# Mutating a helical minibinder against phosphoribosylglycinamide formyltransferase

The surface this binder covered on bacterial phosphoribosylglycinamide formyltransferase was mostly helical, with loops at its edges. It combined a small nonpolar patch with many acidic side chains and several basic ones. The binder, 87 residues long, met it with two helices.

Target sequence: MSHPIMFTDDDLGLGELRELVAALPGTSEVVAWGRPTFRVGLATKKIFALYGGGAKGEGAGPKHRAYPHSLLVKPDEIERRALLADKRFYLPAYYGPSGWVGLDLTAAPVDWTEVAELLEDSYRLIAPKTLIAELDKRKG

Starting binder: QREEIERLRILLQAYQEAYLEAKRQRKRYRKKARKAAKKKARGGRGSEKYRKLLRKLRRKLKRYERLLKRLERYYQRLERELREAEQ

Predicted complex (target, then binder):
């Protein structure tokens, strides 16, 4: 499954995302499908965020929308519907049926406090309990 | 613009619904946690399973407390933005 690289280090918001991810215990970045994936757990390396995605197509052919400058995260299911009511967010292909949302970083000025909270929520849903406990110690 | 007011009203309603649902879930899990704590306190052979259950329920409650705090903050911001847009 070799894919061409679909991003550069200077892409909108990627540097900021990397800083936020680095603040979370036990994380790594792995390129998959040509895109940065942010993972947690040294052994499991489960994806809790991705940079770049696309929207699910409804018809045949090229009715897909690309969102190359977006953040994919898994939100709390209670909040998910509220997020999708916001036009900055989209229902991503492949990950949407599993409860994930995409935030289009080009749609409005980025609220980095909001992004940090969404990243942390996705992390807490996916990370091993020992790493969540480590995060809780760091935050006090 | 009028489209901005409509957007804000839709978002406010969605966040209000999320907030009320999170409150319902917190109440539900608080009740389950009290019940599990009571059963754990009785001791005996089953107390270990209730200890494990109680830890799980308390993690859920922490999650709902975090969510409620954030939803309230976002709702208050959106409410303020709507009032400003309607003026």
């Amino acid at each position: 499954m070799s894919h061409p690289i679909m991003f550069t280090d200077d892409d909108l918001g990627l540097g900021e995302l990397r800083e936020l991810v680095a603040a979370l215990p036990g994380t790594s970045e792995v390129v998959a499908w040509g895109r940065p994936t942010f993972r947690v757990g040294l052994a499991t390396k489960k994806i809790f965020a991705l940079y770049g995605g696309g929207a699910k197509g409804e018809g045949a052919g090229p009715k897909h929308r690309a969102y190359p400058h977006s953040l994919l995260v898994k939100p709390d299911e209670i909040e998910r519907r509220a997020l999708l009511a916001d036009k900055r967010f989209y229902l991503p292909a492949y990950y949407g049926p599993s409860g994930w949302v995409g935030l289009d970083l080009t749609a409005a000025p980025v609220d980095w406090t909001e992004v940090a909270e969404l990243l942390e929520d996705s992390y807490r849903l996916i990370a091993p309990k020992t790493l969540i406990a480590e995060l809780d110690k760091r935050k006090g | 613009q009028r489209e901005e007011i409509e957007r804000l009203r839709i978002l406010l309603q969605a966040y209000q619904e999320a907030y009320l649902e999170a409150k319902r879930q917190r109440k539900r899990y608080r009740k389950k946690a009290r019940k599990a704590a009571k059963k754990k306190a009785r001791g005996g052979r089953g107390s270990e399973k209730y200890r494990k259950l109680l830890r799980k329920l308390r993690r859920k409650l922490k999650r709902y407390e975090r969510l409620l705090k954030r939803l309230e903050r976002y709702y208050q911001r959106l409410e303020r933005e709507l009032r400003e847009a309607e003026q």

Every structure and binding effect here was computed, and none was measured at the bench. A script chose the mutations, all on the binder, and applied them to the best design so far, which I'll call the reference.

## 1. L11Y+R63E+R73N

Binder Leu11 rested against target Ala85 and Asp86, while binder Arg63 and Arg73 formed salt bridges to target Asp76 and Glu117, respectively. The model suggested that these mutations severely hindered recognition of the target, so they were dropped.

The tyrosine kept only the Asp86 contact, and both bridges vanished. Removing positive charge opposite acidic residues was a plausible cause, though the bulkier ring could also have contributed.

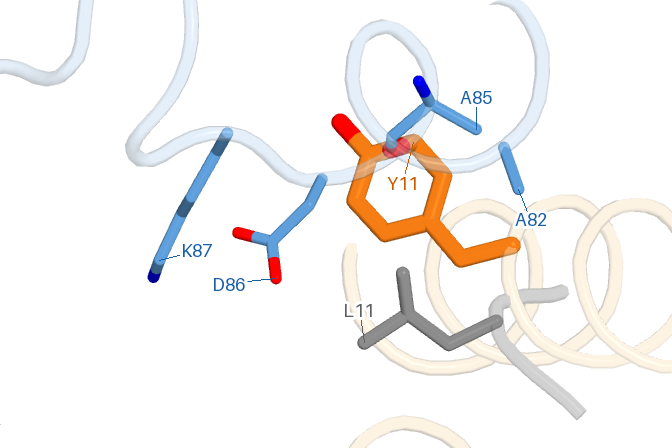
L11Y near target Ala85 and Asp86, with the old side chain gray, the new one orange and target residues blue. The close-ups each come from a single predicted structure, whose polar contacts are dashed; the text follows the consensus of the predictions, so the two can differ.

## 2. R63Y+R66K+Y74H

Binder Arg63 paired with target Asp76, binder Arg66 bridged target Glu120 and Asp121, and binder Tyr74 touched target Glu114 and hydrogen-bonded to Glu117. The change badly hurt predicted binding and was discarded.

Lysine preserved its bridges, but the new tyrosine offered Asp76 a hydrogen bond instead of a charge, and histidine lost the Glu117 bond. Binder Arg77 also let go of target Asp111. These polar losses may have added up.

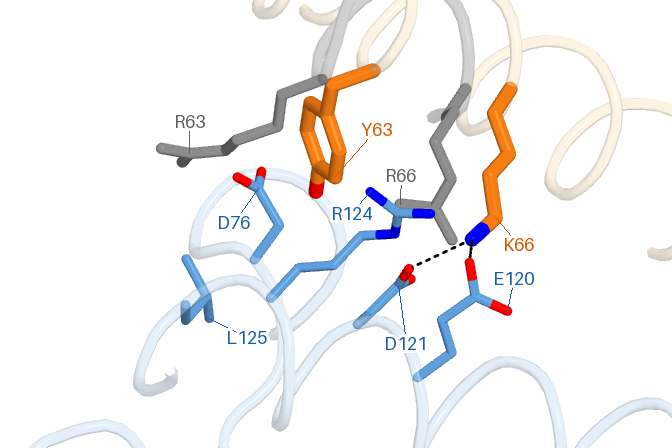
R66K and R63Y with target Asp76, Glu120, Asp121 and Arg124.

## 3. K52S

Binder Lys52, on the second helix, had no lasting contact with the target. Under K52S, computed affinity hardly moved, and the reference stayed. Serine found no partner either, as expected for a position outside the interface.

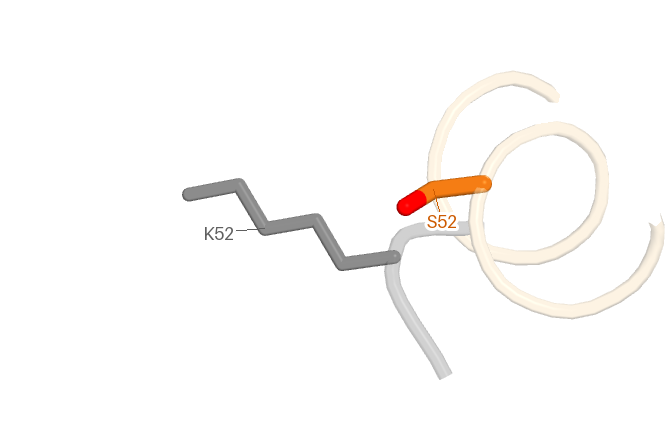
K52S, with no target residue near enough to draw.

## 4. Y15K+A22I+R73K

Binder Tyr15 lay on target Ala82, binder Ala22 grazed target Ile78, and binder Arg73 paired with target Glu117. This mutant's modelled affinity sank below the reference, which was retained.

The new isoleucine reached Ile78, but binder Lys15 only brushed the surface and Lys73 failed to keep the bridge. Binder Ala18 and Leu67 also lost packing. Apparently the added contact could not pay for loosening elsewhere.

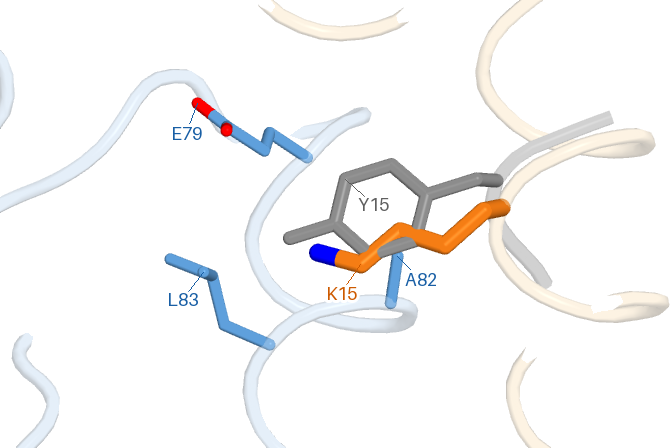
Y15K beside target Glu79, Ala82 and Leu83.

## 5. L67S

Binder Leu67 nestled among target Asp76, Ile78 and Glu79. In predicted binding, L67S underperformed the reference and was set aside.

Serine hydrogen-bonded to Glu79 but gave up leucine's packing, probably a poor trade. Even acidic side chains have carbon stems that a nonpolar neighbour can cover.

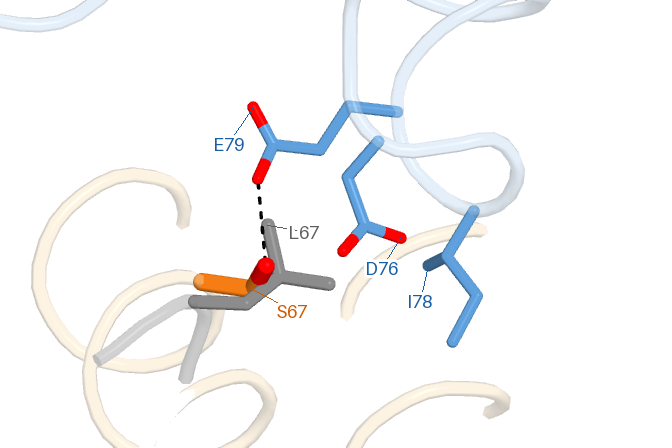
L67S among target Asp76, Ile78 and Glu79.

## 6. R59Q

Binder Arg59 leaned on target Lys129, bringing positive charges together. Set against the reference, R59Q was predicted to be a roughly equivalent binder and was not adopted.

Glutamine made no sustained contact, so relief from repulsion may have been offset by lost packing.

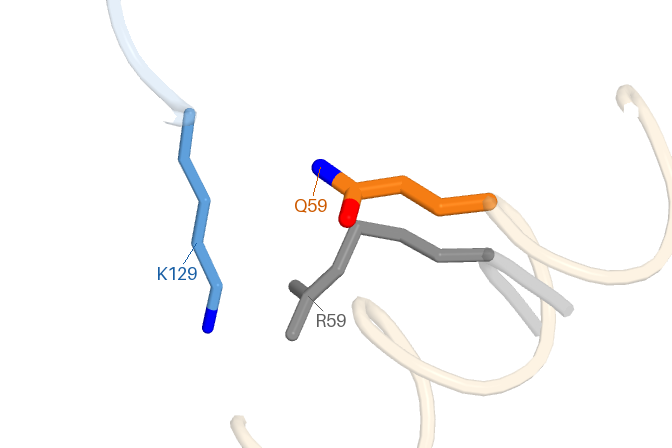
R59Q next to target Lys129.

## 7. I10Y+Y64S+R66E

Binder Ile10 had no regular partner, and binder Tyr64 touched target Ile78. Binder Arg66 bridged target Glu120 and Asp121, close to the target's positive Arg124. The model suggested that recognition was essentially unaffected, and the reference stood.

The new tyrosine reached target Ala85, serine lost Ile78, and glutamate faced the like charge of Glu120. The contacts did not readily explain why so much was tolerated.

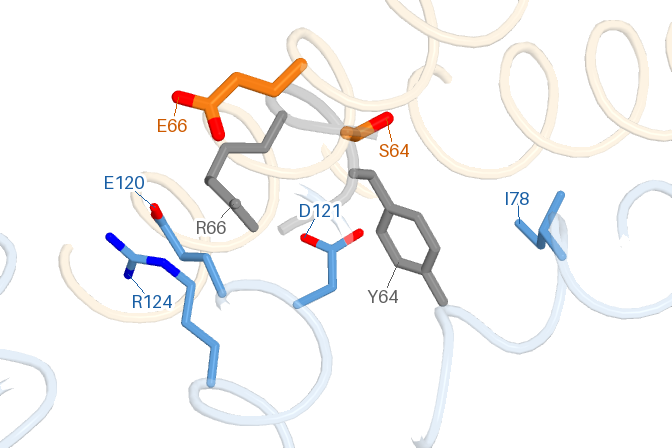
R66E and Y64S with target Ile78, Glu120, Asp121 and Arg124.

## 8. L11V

Binder Leu11, on the first helix, met target Ala85 and Asp86 where a helix gave way to a loop. The L11V change helped predicted binding, and this mutant became the reference.

Valine kept both partners. Binder Tyr15 and Tyr74 now reached target Leu83, and binder Arg70 gained a bridge to target Glu117, although binder Arg66 lost target Glu120. The shorter side chain may have let the helices settle more snugly.

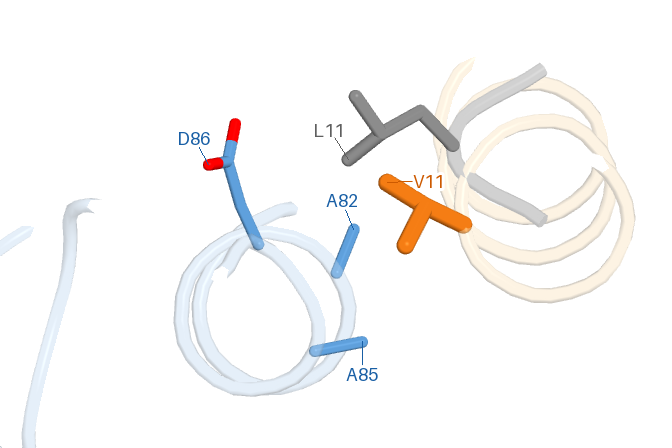
L11V against target Ala82, Ala85 and Asp86.

## 9. A18V

Binder Ala18 sat against target Ile78. Under A18V, modelled affinity moved downward, so the reference was unchanged.

Valine additionally touched target Glu79, but binder Val11 lost target Ala85 and binder Arg70 lost target Glu117. In this background, the extra bulk seemed to nudge other parts of the interface out of place.

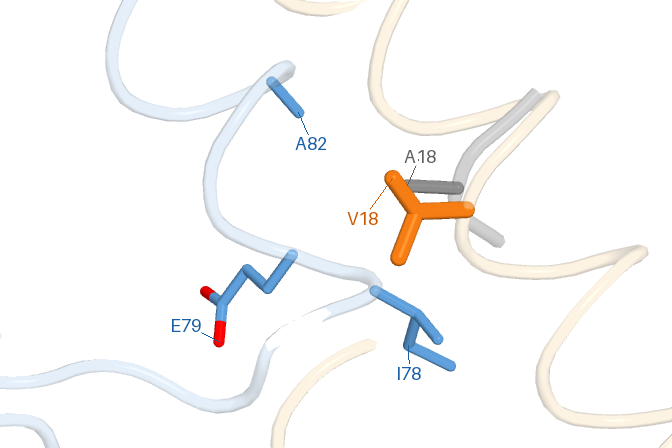
A18V near target Ile78, Glu79 and Ala82.

## 10. Y15W+R63Y+R66I

Binder Tyr15 covered target Ala82 and Leu83 and hydrogen-bonded to Asp86. Binder Arg63 and Arg66 paired with target Asp76 and Asp121. The mutant's expected affinity fell far below the reference, and it was discarded.

The binder could not be placed reliably, leaving no new contacts to read. Enlarging the ring while removing salt bridges may have been too disruptive.

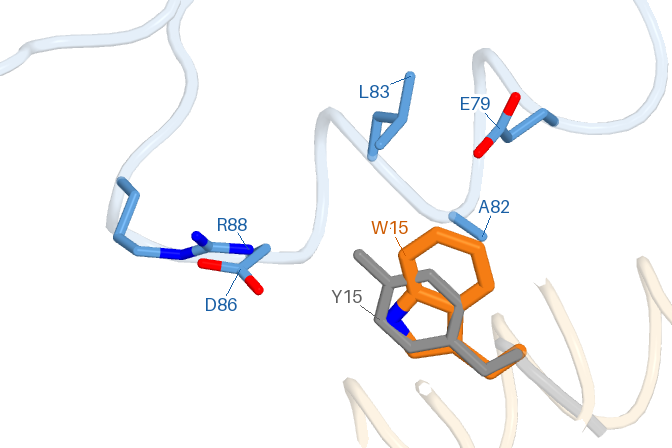
Y15W with target Ala82, Leu83 and Asp86.

## 11. E17T+E21I+Y64Q

Binder Glu17 formed a salt bridge with target Arg81, while binder Glu21 and Tyr64 lay against target Ile78. This set trailed the reference in computed binding and was not kept.

The new isoleucine still touched Ile78, but threonine lost the bridge and glutamine only skimmed the target. Since binder Tyr64 had been replaced without net cost in mutant 7, the missing bridge was the likelier cause.

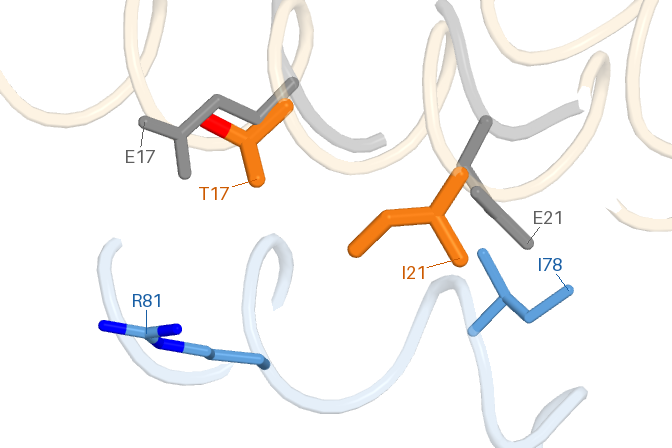
E21I and E17T beside target Ile78 and Arg81.

## 12. A14I+R58Q+K60V

Binder Ala14 touched target Ala82, whereas binder Arg58 and Lys60 had no consistent partners. Set against the reference, this mutant was predicted to be a weaker binder and was dropped.

Isoleucine spread across target Arg81, Ala82 and Ala85, but binder Val11 lost target Asp86 and binder Tyr15 lost target Leu83. Either that rearrangement or the reduced positive charge could have been responsible.

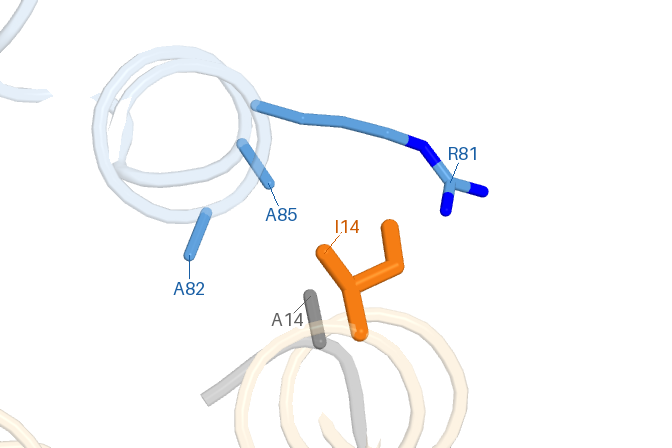
A14I against target Arg81, Ala82 and Ala85.

## 13. E17Q+L67F+R73E

Binder Glu17 and Arg73 bridged to target Arg81 and Glu117, and binder Leu67 sat among target Asp76, Ile78 and Glu79. The model suggested that these mutations greatly hindered recognition, so the reference remained.

No dependable bound arrangement emerged. Plausibly the ring was too large for its space, while the other mutations undid charge pairs and pointed an acid toward Glu117.

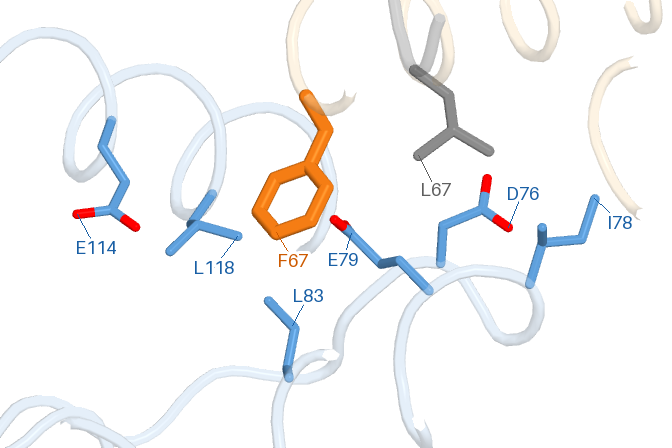
L67F laid onto the earlier design's pose, with target Asp76, Ile78 and Glu79.

## 14. Y15F+L67Y+R73N

Binder Tyr15 hydrogen-bonded to target Asp86, binder Leu67 packed around target Ile78, and binder Arg73 paired with target Glu117. The change sharply hurt predicted binding and was rejected.

The binder's placement was again uncertain. The mutant shared an aromatic at binder position 67 and the loss of Arg73 with the previous one, making both suspects. Phenylalanine also lacked the hydroxyl for bonding to Asp86.

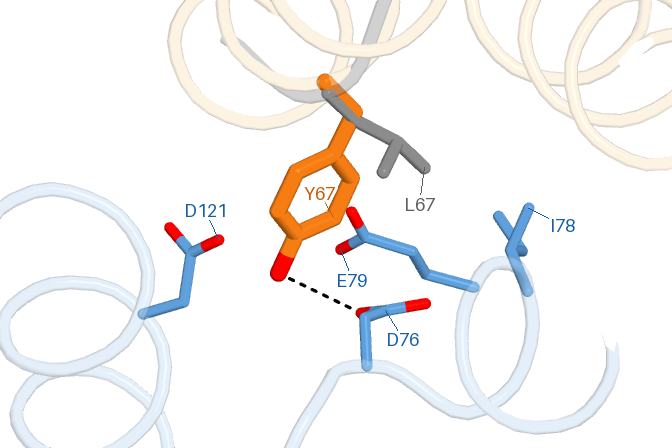
L67Y with target Asp76, Ile78, Glu79 and Asp121.

## 15. A14I+A18V+L67I

Binder Ala14 and Ala18 touched target Ala82 and Ile78, respectively, and binder Leu67 contacted target Asp76, Ile78 and Glu79. Under these mutations, computed affinity moved upward, and they joined L11V in the reference.

Binder Ile14 lay on target Arg81 and Ala85, binder Val18 shifted to target Ala82, and binder Ile67 kept leucine's partners. A18V had lost alone and A14I in other company, so the branched side chains probably fitted as a group. L67I was never tested separately.

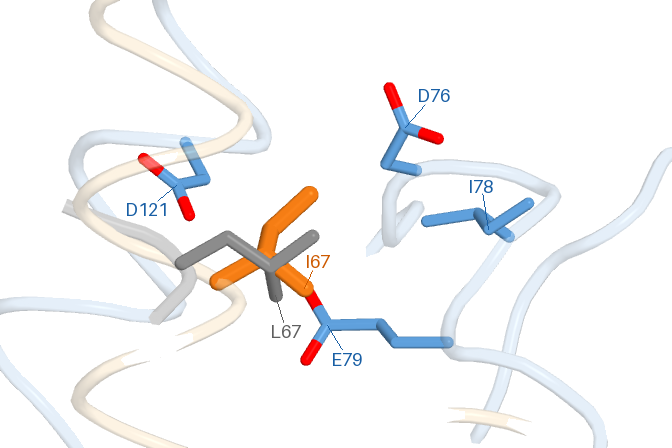
L67I with target Asp76, Ile78, Glu79 and Asp121.

## 16. E21K+R55T+R63M

Binder Glu21 touched target Ile78, and binder Arg55 had no stable partner. Binder Arg63 bridged target Asp76 and by now also contacted target Leu125 and the backbone of Asp121. The mutant's predicted affinity rose above the reference, and all its mutations were carried forward.

Lysine stayed on Ile78, threonine remained free, and methionine simply rested against Asp76. The contacts, mostly losses, did not explain the gain. Swapping glutamate for lysine may have suited the generally acidic surface.

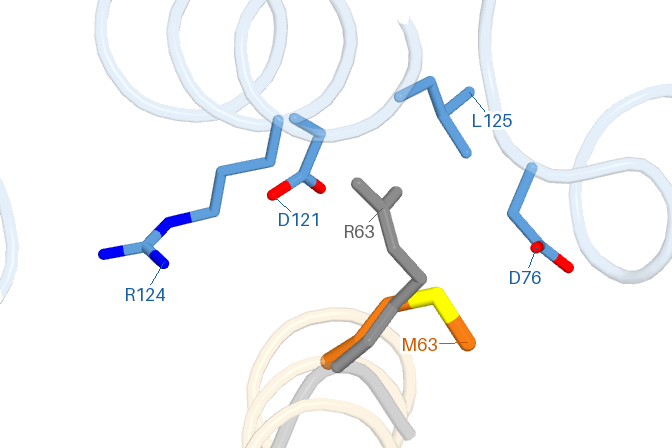
R63M near target Asp76, Asp121, Arg124 and Leu125.

## 17. Y15D

Binder Tyr15 lay over target Ala82. In modelled binding, Y15D underperformed the reference, so tyrosine stayed.

Aspartate scarcely reached Ala82. It was probably too short and polar to cover this patch, and its charge may have been unwelcome near target Asp86.

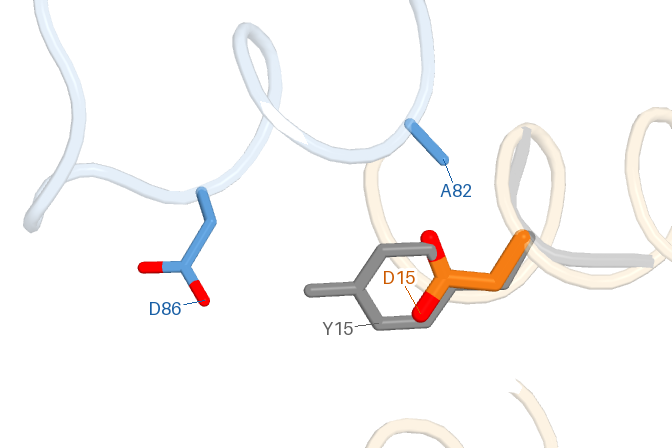
Y15D beside target Ala82 and Asp86.

## What this target wanted from a binder

The best design was mutant 16, carrying L11V+A14I+A18V+E21K+R55T+R63M+L67I. It was predicted to bind far better than the start, with a confidently modelled interface.

Final binder: QREEIERLRIVLQIYQEVYLKAKRQRKRYRKKARKAAKKKARGGRGSEKYRKLLTKLRRKLKMYERILKRLERYYQRLERELREAEQ

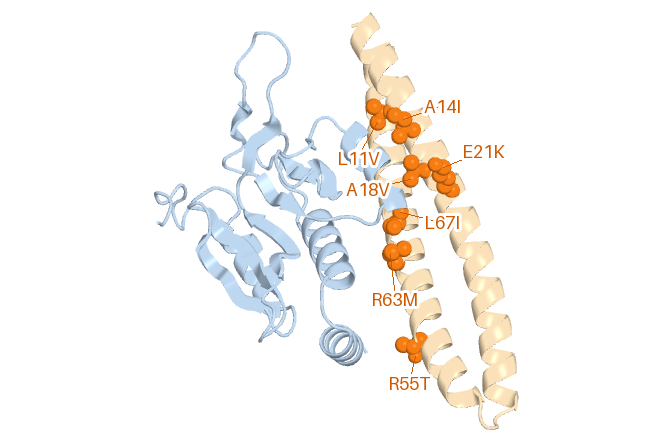
The final complex, with the target pale blue, the binder pale orange and side chains that differ from the start as orange spheres.

On the binder's first helix, the predictions favored branched nonpolar residues facing target Arg81, Ala82 and Ala85. Valine helped by itself at binder position 11, while Ile14 and Val18 helped only in a set with Ile67. Binder Tyr15 supplied a ring over target Ala82, and binder Glu17 a negative partner for target Arg81.

On the second helix, they favored a medium-sized aliphatic residue at binder position 67. Beside it, binder Arg70, Arg73 and Arg77 met target Glu79, Asp111, Glu117 and Asp121, and binder Tyr74 engaged target Leu83 and Glu114. Arg70 and Arg77 were never mutated, so their value was inferred from contacts alone. Not every salt bridge was essential: in combinations, binder position 63 accepted methionine and position 66 tolerated glutamate.

The predictions argued against short or charged replacements for binder Tyr15 and against serine at position 67. They also disfavored aromatics at 67 and replacing binder Arg73, though those two warnings rested only on mutants with several changes.